Student: The target is an HNH endonuclease from Gammaproteobacteria, with this sequence: MDAYGEVCAITGCNLPAVLEAAHIHPYKGTHTNVASNGLLLRADIHTLFDLGLIAIESDTMTVRVSPKLRGTDYSILDGSSLRLASKESQRASPEALDWHRSQCDWCA

The starting binder is this nanobody: QVQLQESGGGLVQAGGSLRLSCVASGRTSSINGFVWFRQAPGKERKFVAAIVFGLTRYAESVKGRFTISRDNAKNTVHLQMNSLKPEDTAVYYCHSTDVRTDAHYWGKGTQVTVSS

In silico complex, binder last:
Amino acid sequence: MDAYGEVCAITGCNLPAVLEAAHIHPYKGTHTNVASNGLLLRADIHTLFDLGLIAIESDTMTVRVSPKLRGTDYSILDGSSLRLASKESQRASPEALDWHRSQCDWCA
Amino acid sequence: QVQLQESGGGLVQAGGSLRLSCVASGRTSSINGFVWFRQAPGKERKFVAAIVFGLTRYAESVKGRFTISRDNAKNTVHLQMNSLKPEDTAVYYCHSTDVRTDAHYWGKGTQVTVSS
């Protein structure tokens, strides 16, 4: 629940009306509906994430923003730390994050 | 400060169409994207569609029926709603965020009622 400090994993936004549970790996079925395949994201951030304009480096849990967004206010998020669930088992899976990042043509 | 004002709501029969508009005024240079939400009576607000720098995302329940678009010259975002169903009945809200300050802007909402 948002009353327990649930916030956008990328921006820290805590307004529940605009937060969404985003799938990291877009599989359907029971394997895709686990906490480790989800991030809580503000709706605009969710949009950019799904379109591959924001990605996560899983070894450092660092937010990366596409060069296509340079000159926009979203560039401020590049290099920030991904917020992690307090329970380690609920934290975003490095494997899922790596899969998502592999879909981004601007990721090194 | 940014002000958002929705318009274009009304009563329509199932299968019909409506076009919603949201006009932004004030310090609109801080607006990076727009999101439409809707709220049915007694329910929580739910995501409908987003447009961020011309890139769009839709709720599964509206894909293929609704189209979001933005007119940058007029600081206006539109939601074209086709093939309307009674379950689309709700107050529709336009929302935007200033990414640098995390300020949230909401319109007052526009009522859409789809009769069967």

What does the site look like?

Tutor: It is largely helical. Target L48, L51, L53, L69 and Y74 face the binder's CDR2, target L15 and V18 meet CDR3 and the framework, and target E20, R42 and D73 supply charges. Numbering is sequential along each chain, with no antibody scheme. Every structure and effect on binding here comes from computation rather than experiment.

Student: What does the first step, L55Y, do?

Tutor: It outperforms the starting design in silico and becomes the parent, the design that further mutations build on. In CDR2, both leucine and tyrosine lie against target L51 and L53. The larger ring probably covers these greasy side chains more fully.

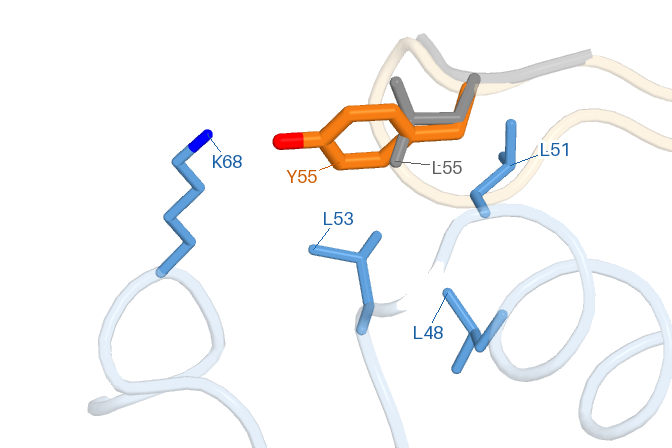
L55Y is shown with target L48, L51, L53 and K68, the old side chain in gray, the new in orange and the target's in blue. Only one of the repeated predictions is pictured each time, with dashes for its possible hydrogen bonds; the text goes by what most predictions agree on, which may be fewer bonds.

Student: And V99N, in CDR3?

Tutor: It scores level with the parent, so valine stays. Asparagine keeps valine's packing against target D73 and Y74 and adds hydrogen bonds to target R42 and D73. These may only repay the cost of stripping water from the amide.

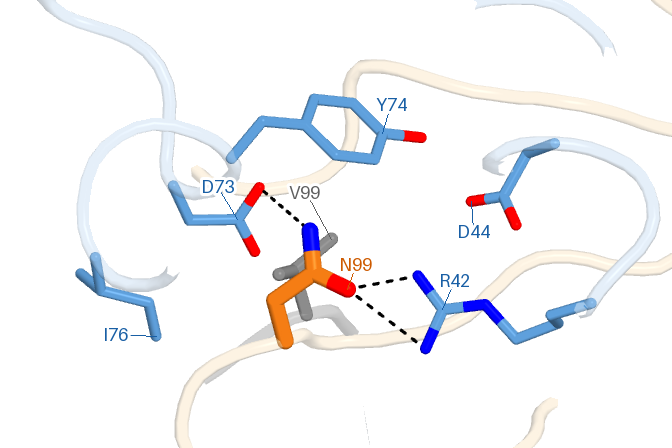
V99N is shown with target R42, D73 and Y74.

Student: How does D102E fare?

Tutor: The modelled interface is about as good as before, and the parent stands. Binder D102, in CDR3, forms a salt bridge with target R42, whereas the longer glutamate only grazes target T11 and R42. That bridge apparently contributes little on balance.

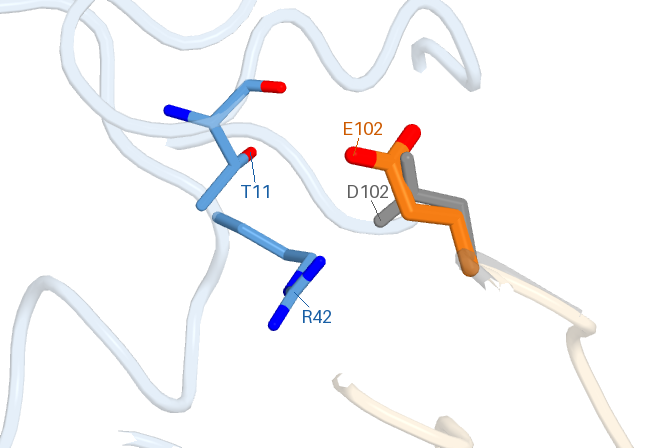
D102E appears beside target T11 and R42.

Student: What about T97V with H104D?

Tutor: The pair underperforms in silico and is dropped. In the parent's CDR3, T97 rests on target R42 and H104 on target L15, but the variant cannot be placed reliably, so its contacts are unknown. A carboxylate beside a leucine is a plausible penalty, though this step does not separate the two mutations.

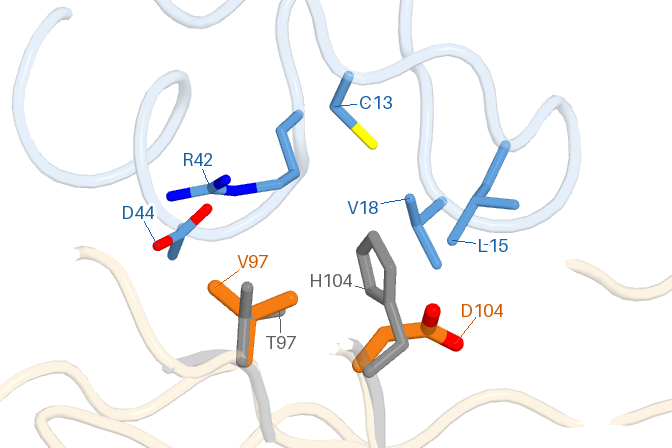
H104D and T97V are drawn with target L15, V18 and R42.

Student: What happens with V52L, in CDR2?

Tutor: Predicted binding is essentially unchanged, and valine remains. It fits against target D44, T47, L48 and Y74, while leucine keeps the first three and loses Y74. The site seems to tolerate a longer hydrophobic side chain without rewarding it.

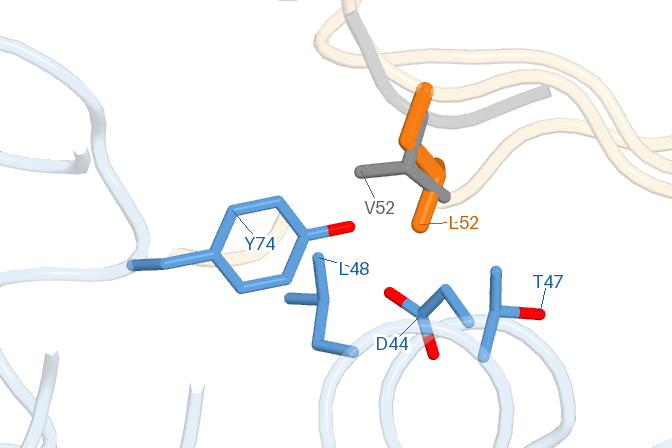
V52L sits among target D44, T47, L48 and Y74.

Student: And Y55N?

Tutor: That gives a poorer predicted binder, so tyrosine is retained. The ring spans target L51 and L53, while asparagine reaches only L51. Together with L55Y, this suggests that the patch suits a broad, mostly nonpolar surface, which a short amide cannot supply.

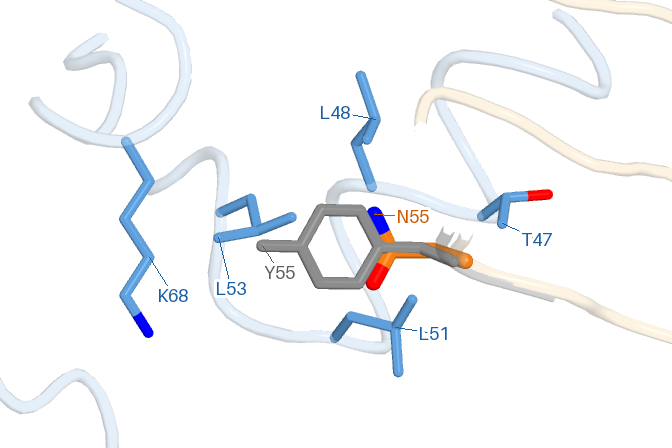
Y55N is shown with target L48, L51 and L53.

Student: How does V99Y turn out?

Tutor: It scores far below the parent and is discarded. Binder V99 nestles against target D73 and Y74, but with tyrosine the model finds no trustworthy arrangement of the complex. Since the compact asparagine is tolerated here, bulk is a likelier problem than polarity.

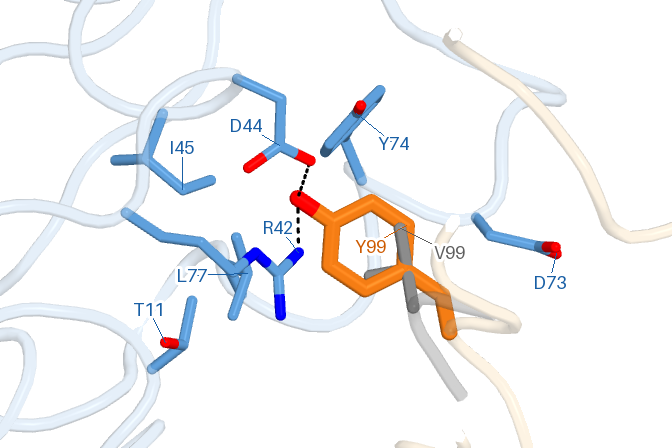
V99Y is drawn with target R42, D44, D73, Y74 and L77.

Student: What comes of F53V, in CDR2?

Tutor: The modelled interface improves, making this the new parent. Phenylalanine and valine both contact target L69, T72 and Y74, so the contacts alone do not explain the gain. Perhaps the smaller side chain settles against that surface with less strain.

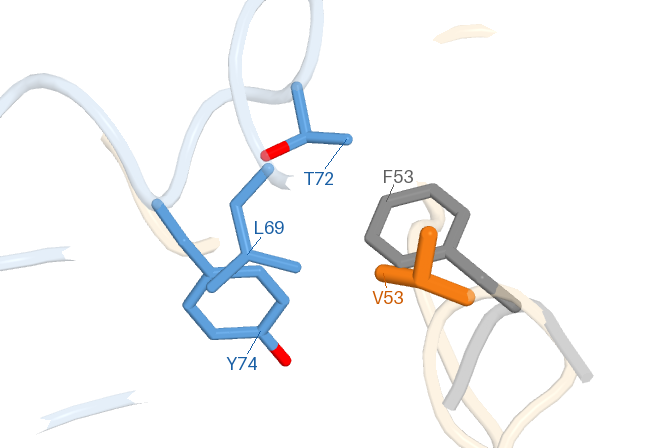
F53V faces target L69, T72 and Y74.

Student: And N32H together with T97V?

Tutor: The combination is computed to be favorable, and both are carried forward. In CDR1, N32 hydrogen-bonds to target D73 and leans on Y74. Histidine keeps both interactions, adds a hydrogen bond to the D73 backbone, and lays its ring against target T72 and D73. Binder V97 touches target R42 just as threonine does.

Elsewhere, binder S30 gains a hydrogen bond to target D73, binder D98 no longer holds its like charge near that aspartate, and binder R100 leaves target I76. A better fit around D73 may explain the gain, but neither mutation can be credited alone. T97V is at least acceptable here, which makes H104D the likelier culprit in the earlier pair.

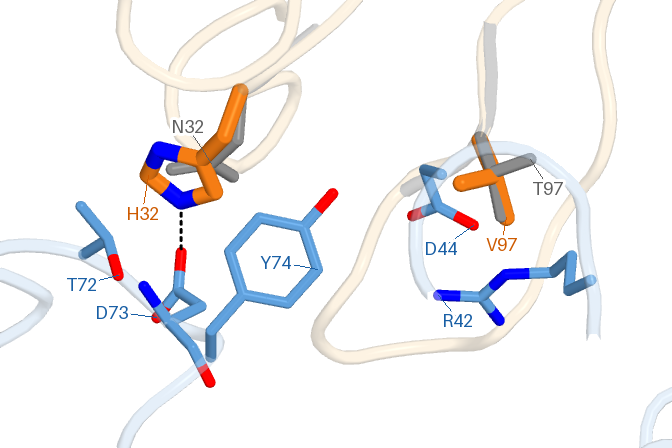
N32H and T97V appear with target R42, T72, D73 and Y74.

Student: What do R57I and V97R do together?

Tutor: They underperform severely in silico, and neither is kept. Binder R57, in CDR2, forms a salt bridge with target E20 and hydrogen bonds to target H46, T47 and the A43 backbone. Isoleucine's side chain can make none of these, and V97R would put a positive charge beside target R42. Either could hurt, but the variant has no dependable placement to confirm this.

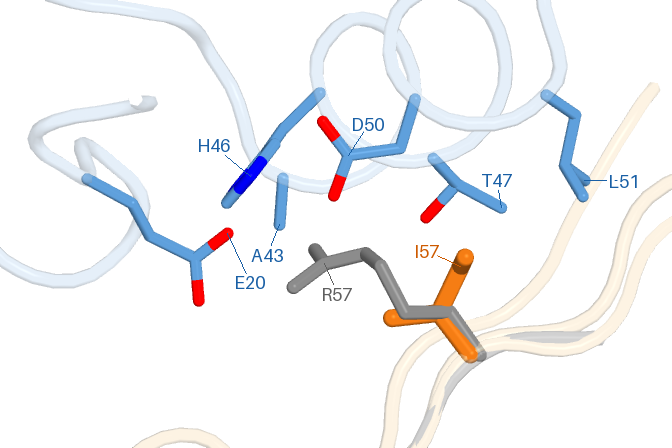
R57I, laid onto the parent's pose, is shown with target E20, A43, H46 and T47.

Student: How about V35S with R100H?

Tutor: The modelled interface deteriorates, so the parent is unchanged. In CDR1, V35 sits against target A43, which serine hardly reaches. In CDR3, R100 forms a salt bridge with target D73, whereas the shorter, mostly neutral histidine only brushes target D73 and I76. The loss could come from the packing, the charge pair or both.

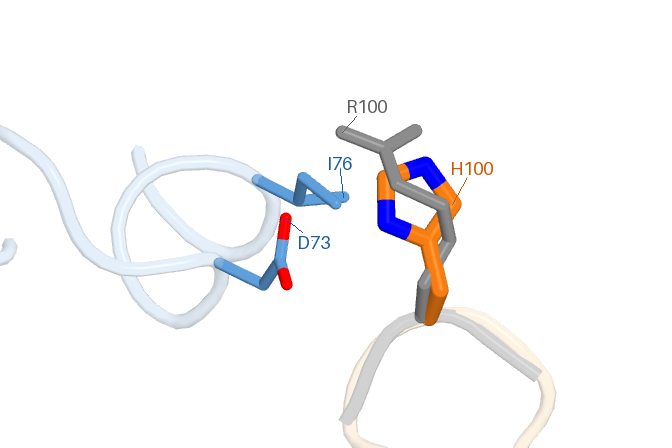
R100H is drawn beside target D73 and I76.

Student: And G33S with D98R?

Tutor: This variant scores above the parent and replaces it. Binder G33, in CDR1, has no consistent target contact, and serine just skims target D44 and Y74. At CDR3 position 98, neither residue steadily touches the target.

Other contacts shift: binder V99 and R100 now reach target I76, and binder D102 reaches target C13. Binder S30 and H32 each lose a hydrogen bond to target D73, although H32 keeps the one to its backbone. The benefit may be indirect, through loop shape or a more suitable charge near an acidic surface, but the contacts do not settle it.

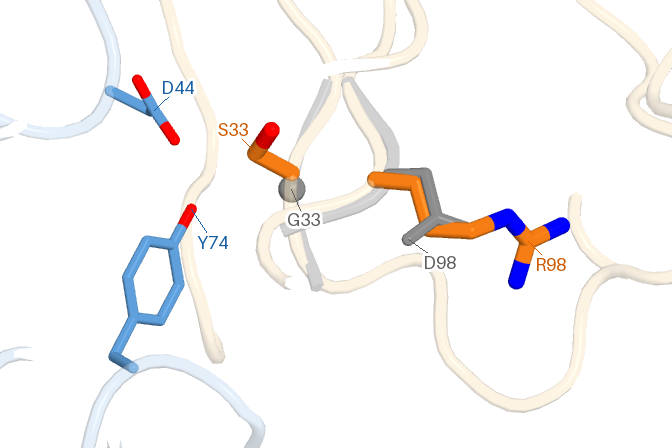
G33S and D98R are shown with target D44 and Y74.

Student: What is the effect of R57T?

Tutor: It is computed to be unfavorable, and arginine stays. Threonine still hydrogen-bonds to target T47 and touches L51, but gives up arginine's links to target E20, A43 and H46. Binder W106 also loses contact with target A17. This single mutation suggests that arginine's reach and charge matter here.

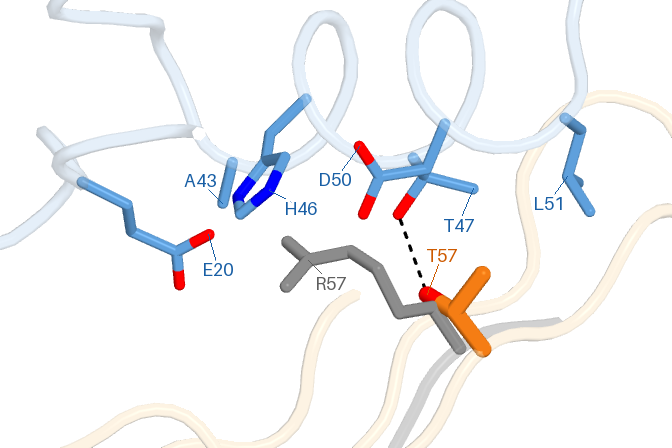
R57T appears with target E20, A43, H46, T47 and L51.

Student: And V52T?

Tutor: The result is a poorer predicted binder, which is set aside. Threonine keeps valine's contacts with target T47, L48 and Y74 but loses D44. It has nearly valine's shape, and leucine is tolerated here, so the likely cost is a hydroxyl in a spot that prefers hydrocarbon.

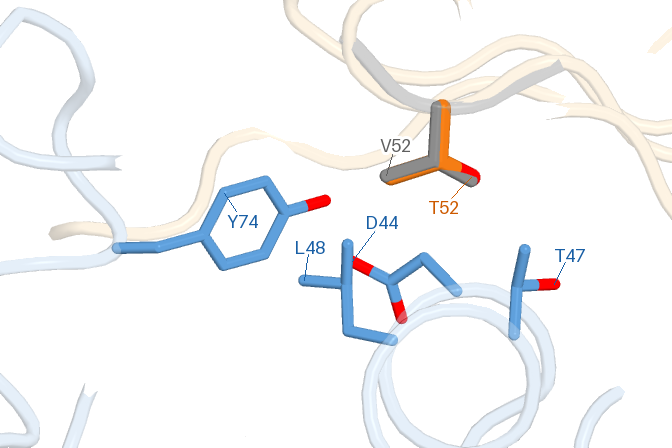
V52T is drawn among target D44, T47, L48 and Y74.

Student: Where does V53P with T56R land?

Tutor: It scores far below the parent, and both CDR2 mutations are dropped. Proline keeps target T72 and Y74 but loses valine's contact with L69. Binder T56 lightly touches target T47 and L51, while arginine finds no steady partner. Target Y74 also loses its packing with binder V52, though it gains a hydrogen bond from binder S33. Proline may distort the loop, but arginine's share of the damage is unknown.

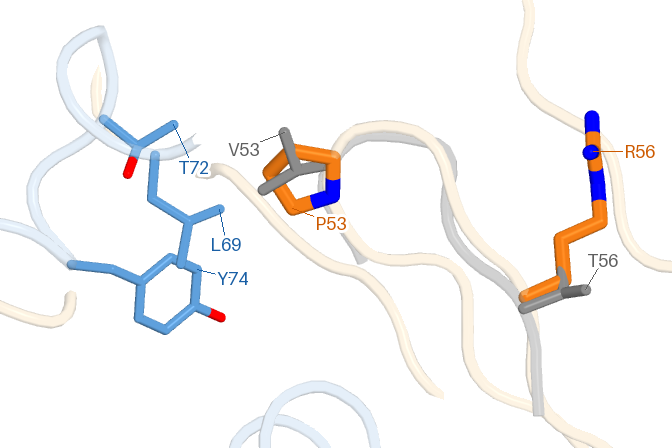
V53P and T56R are shown with target L69, T72 and Y74.

Student: What about V53F with V99L?

Tutor: The modelled interface deteriorates sharply, so both valines remain. Phenylalanine meets the same target L69, T72 and Y74, but reverses an earlier favorable mutation. Leucine stays on target D73 and Y74 while trading I76 for L77. Binder R57 gains target D50, but binder H32 loses its packing on target T72 and D73 and its bond to the D73 backbone. The two larger side chains may together push CDR1 out of position.

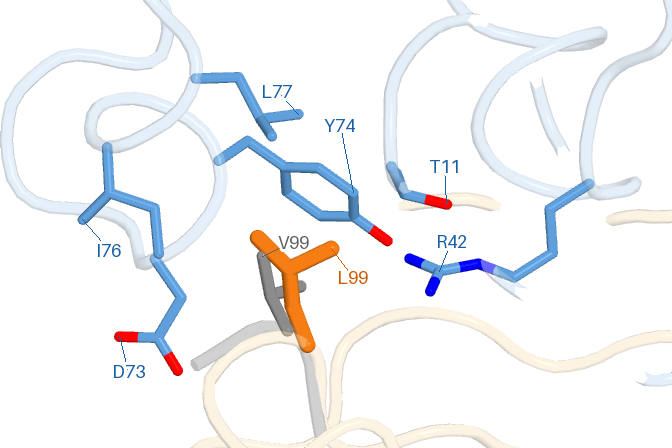
V99L is drawn with target D73, Y74, I76 and L77.

Student: Which design is best overall?

Tutor: The one carrying N32H, G33S, F53V, L55Y, T97V and D98R. It is a far better predicted binder than the start, and its interface is modelled with confidence. Its sequence is: QVQLQESGGGLVQAGGSLRLSCVASGRTSSIHSFVWFRQAPGKERKFVAAIVVGYTRYAESVKGRFTISRDNAKNTVHLQMNSLKPEDTAVYYCHSVRVRTDAHYWGKGTQVTVSS

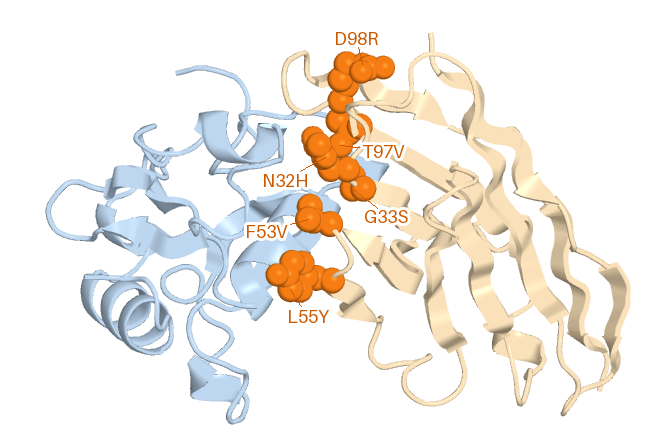
The whole final complex is shown with the target in pale blue, the binder in pale orange and the side chains that differ from the start as orange spheres.

Student: So what does this target want from a binder?

Tutor: In CDR2, the predictions favor a nonpolar residue at 52, a compact valine at 53, a broad ring at 55 over target L51 and L53, and arginine at 57 reaching target E20. Around target D73 and Y74, they favor a small residue at binder position 99 and, on evidence from paired mutations only, H32 and a positive R100. Binder V35 and H104 add packing, as do framework F37, F47 and W106, which these steps leave untested.

The predictions argue against short polar residues at 52, 55 and 57, and against bulk at 53 and 99. Less certainly, they disfavor proline at 53, arginine at 97 and an acid at 104. Overall, they favor side chains sized to each patch, and extra hydrogen bonds alone do not guarantee a better predicted binder.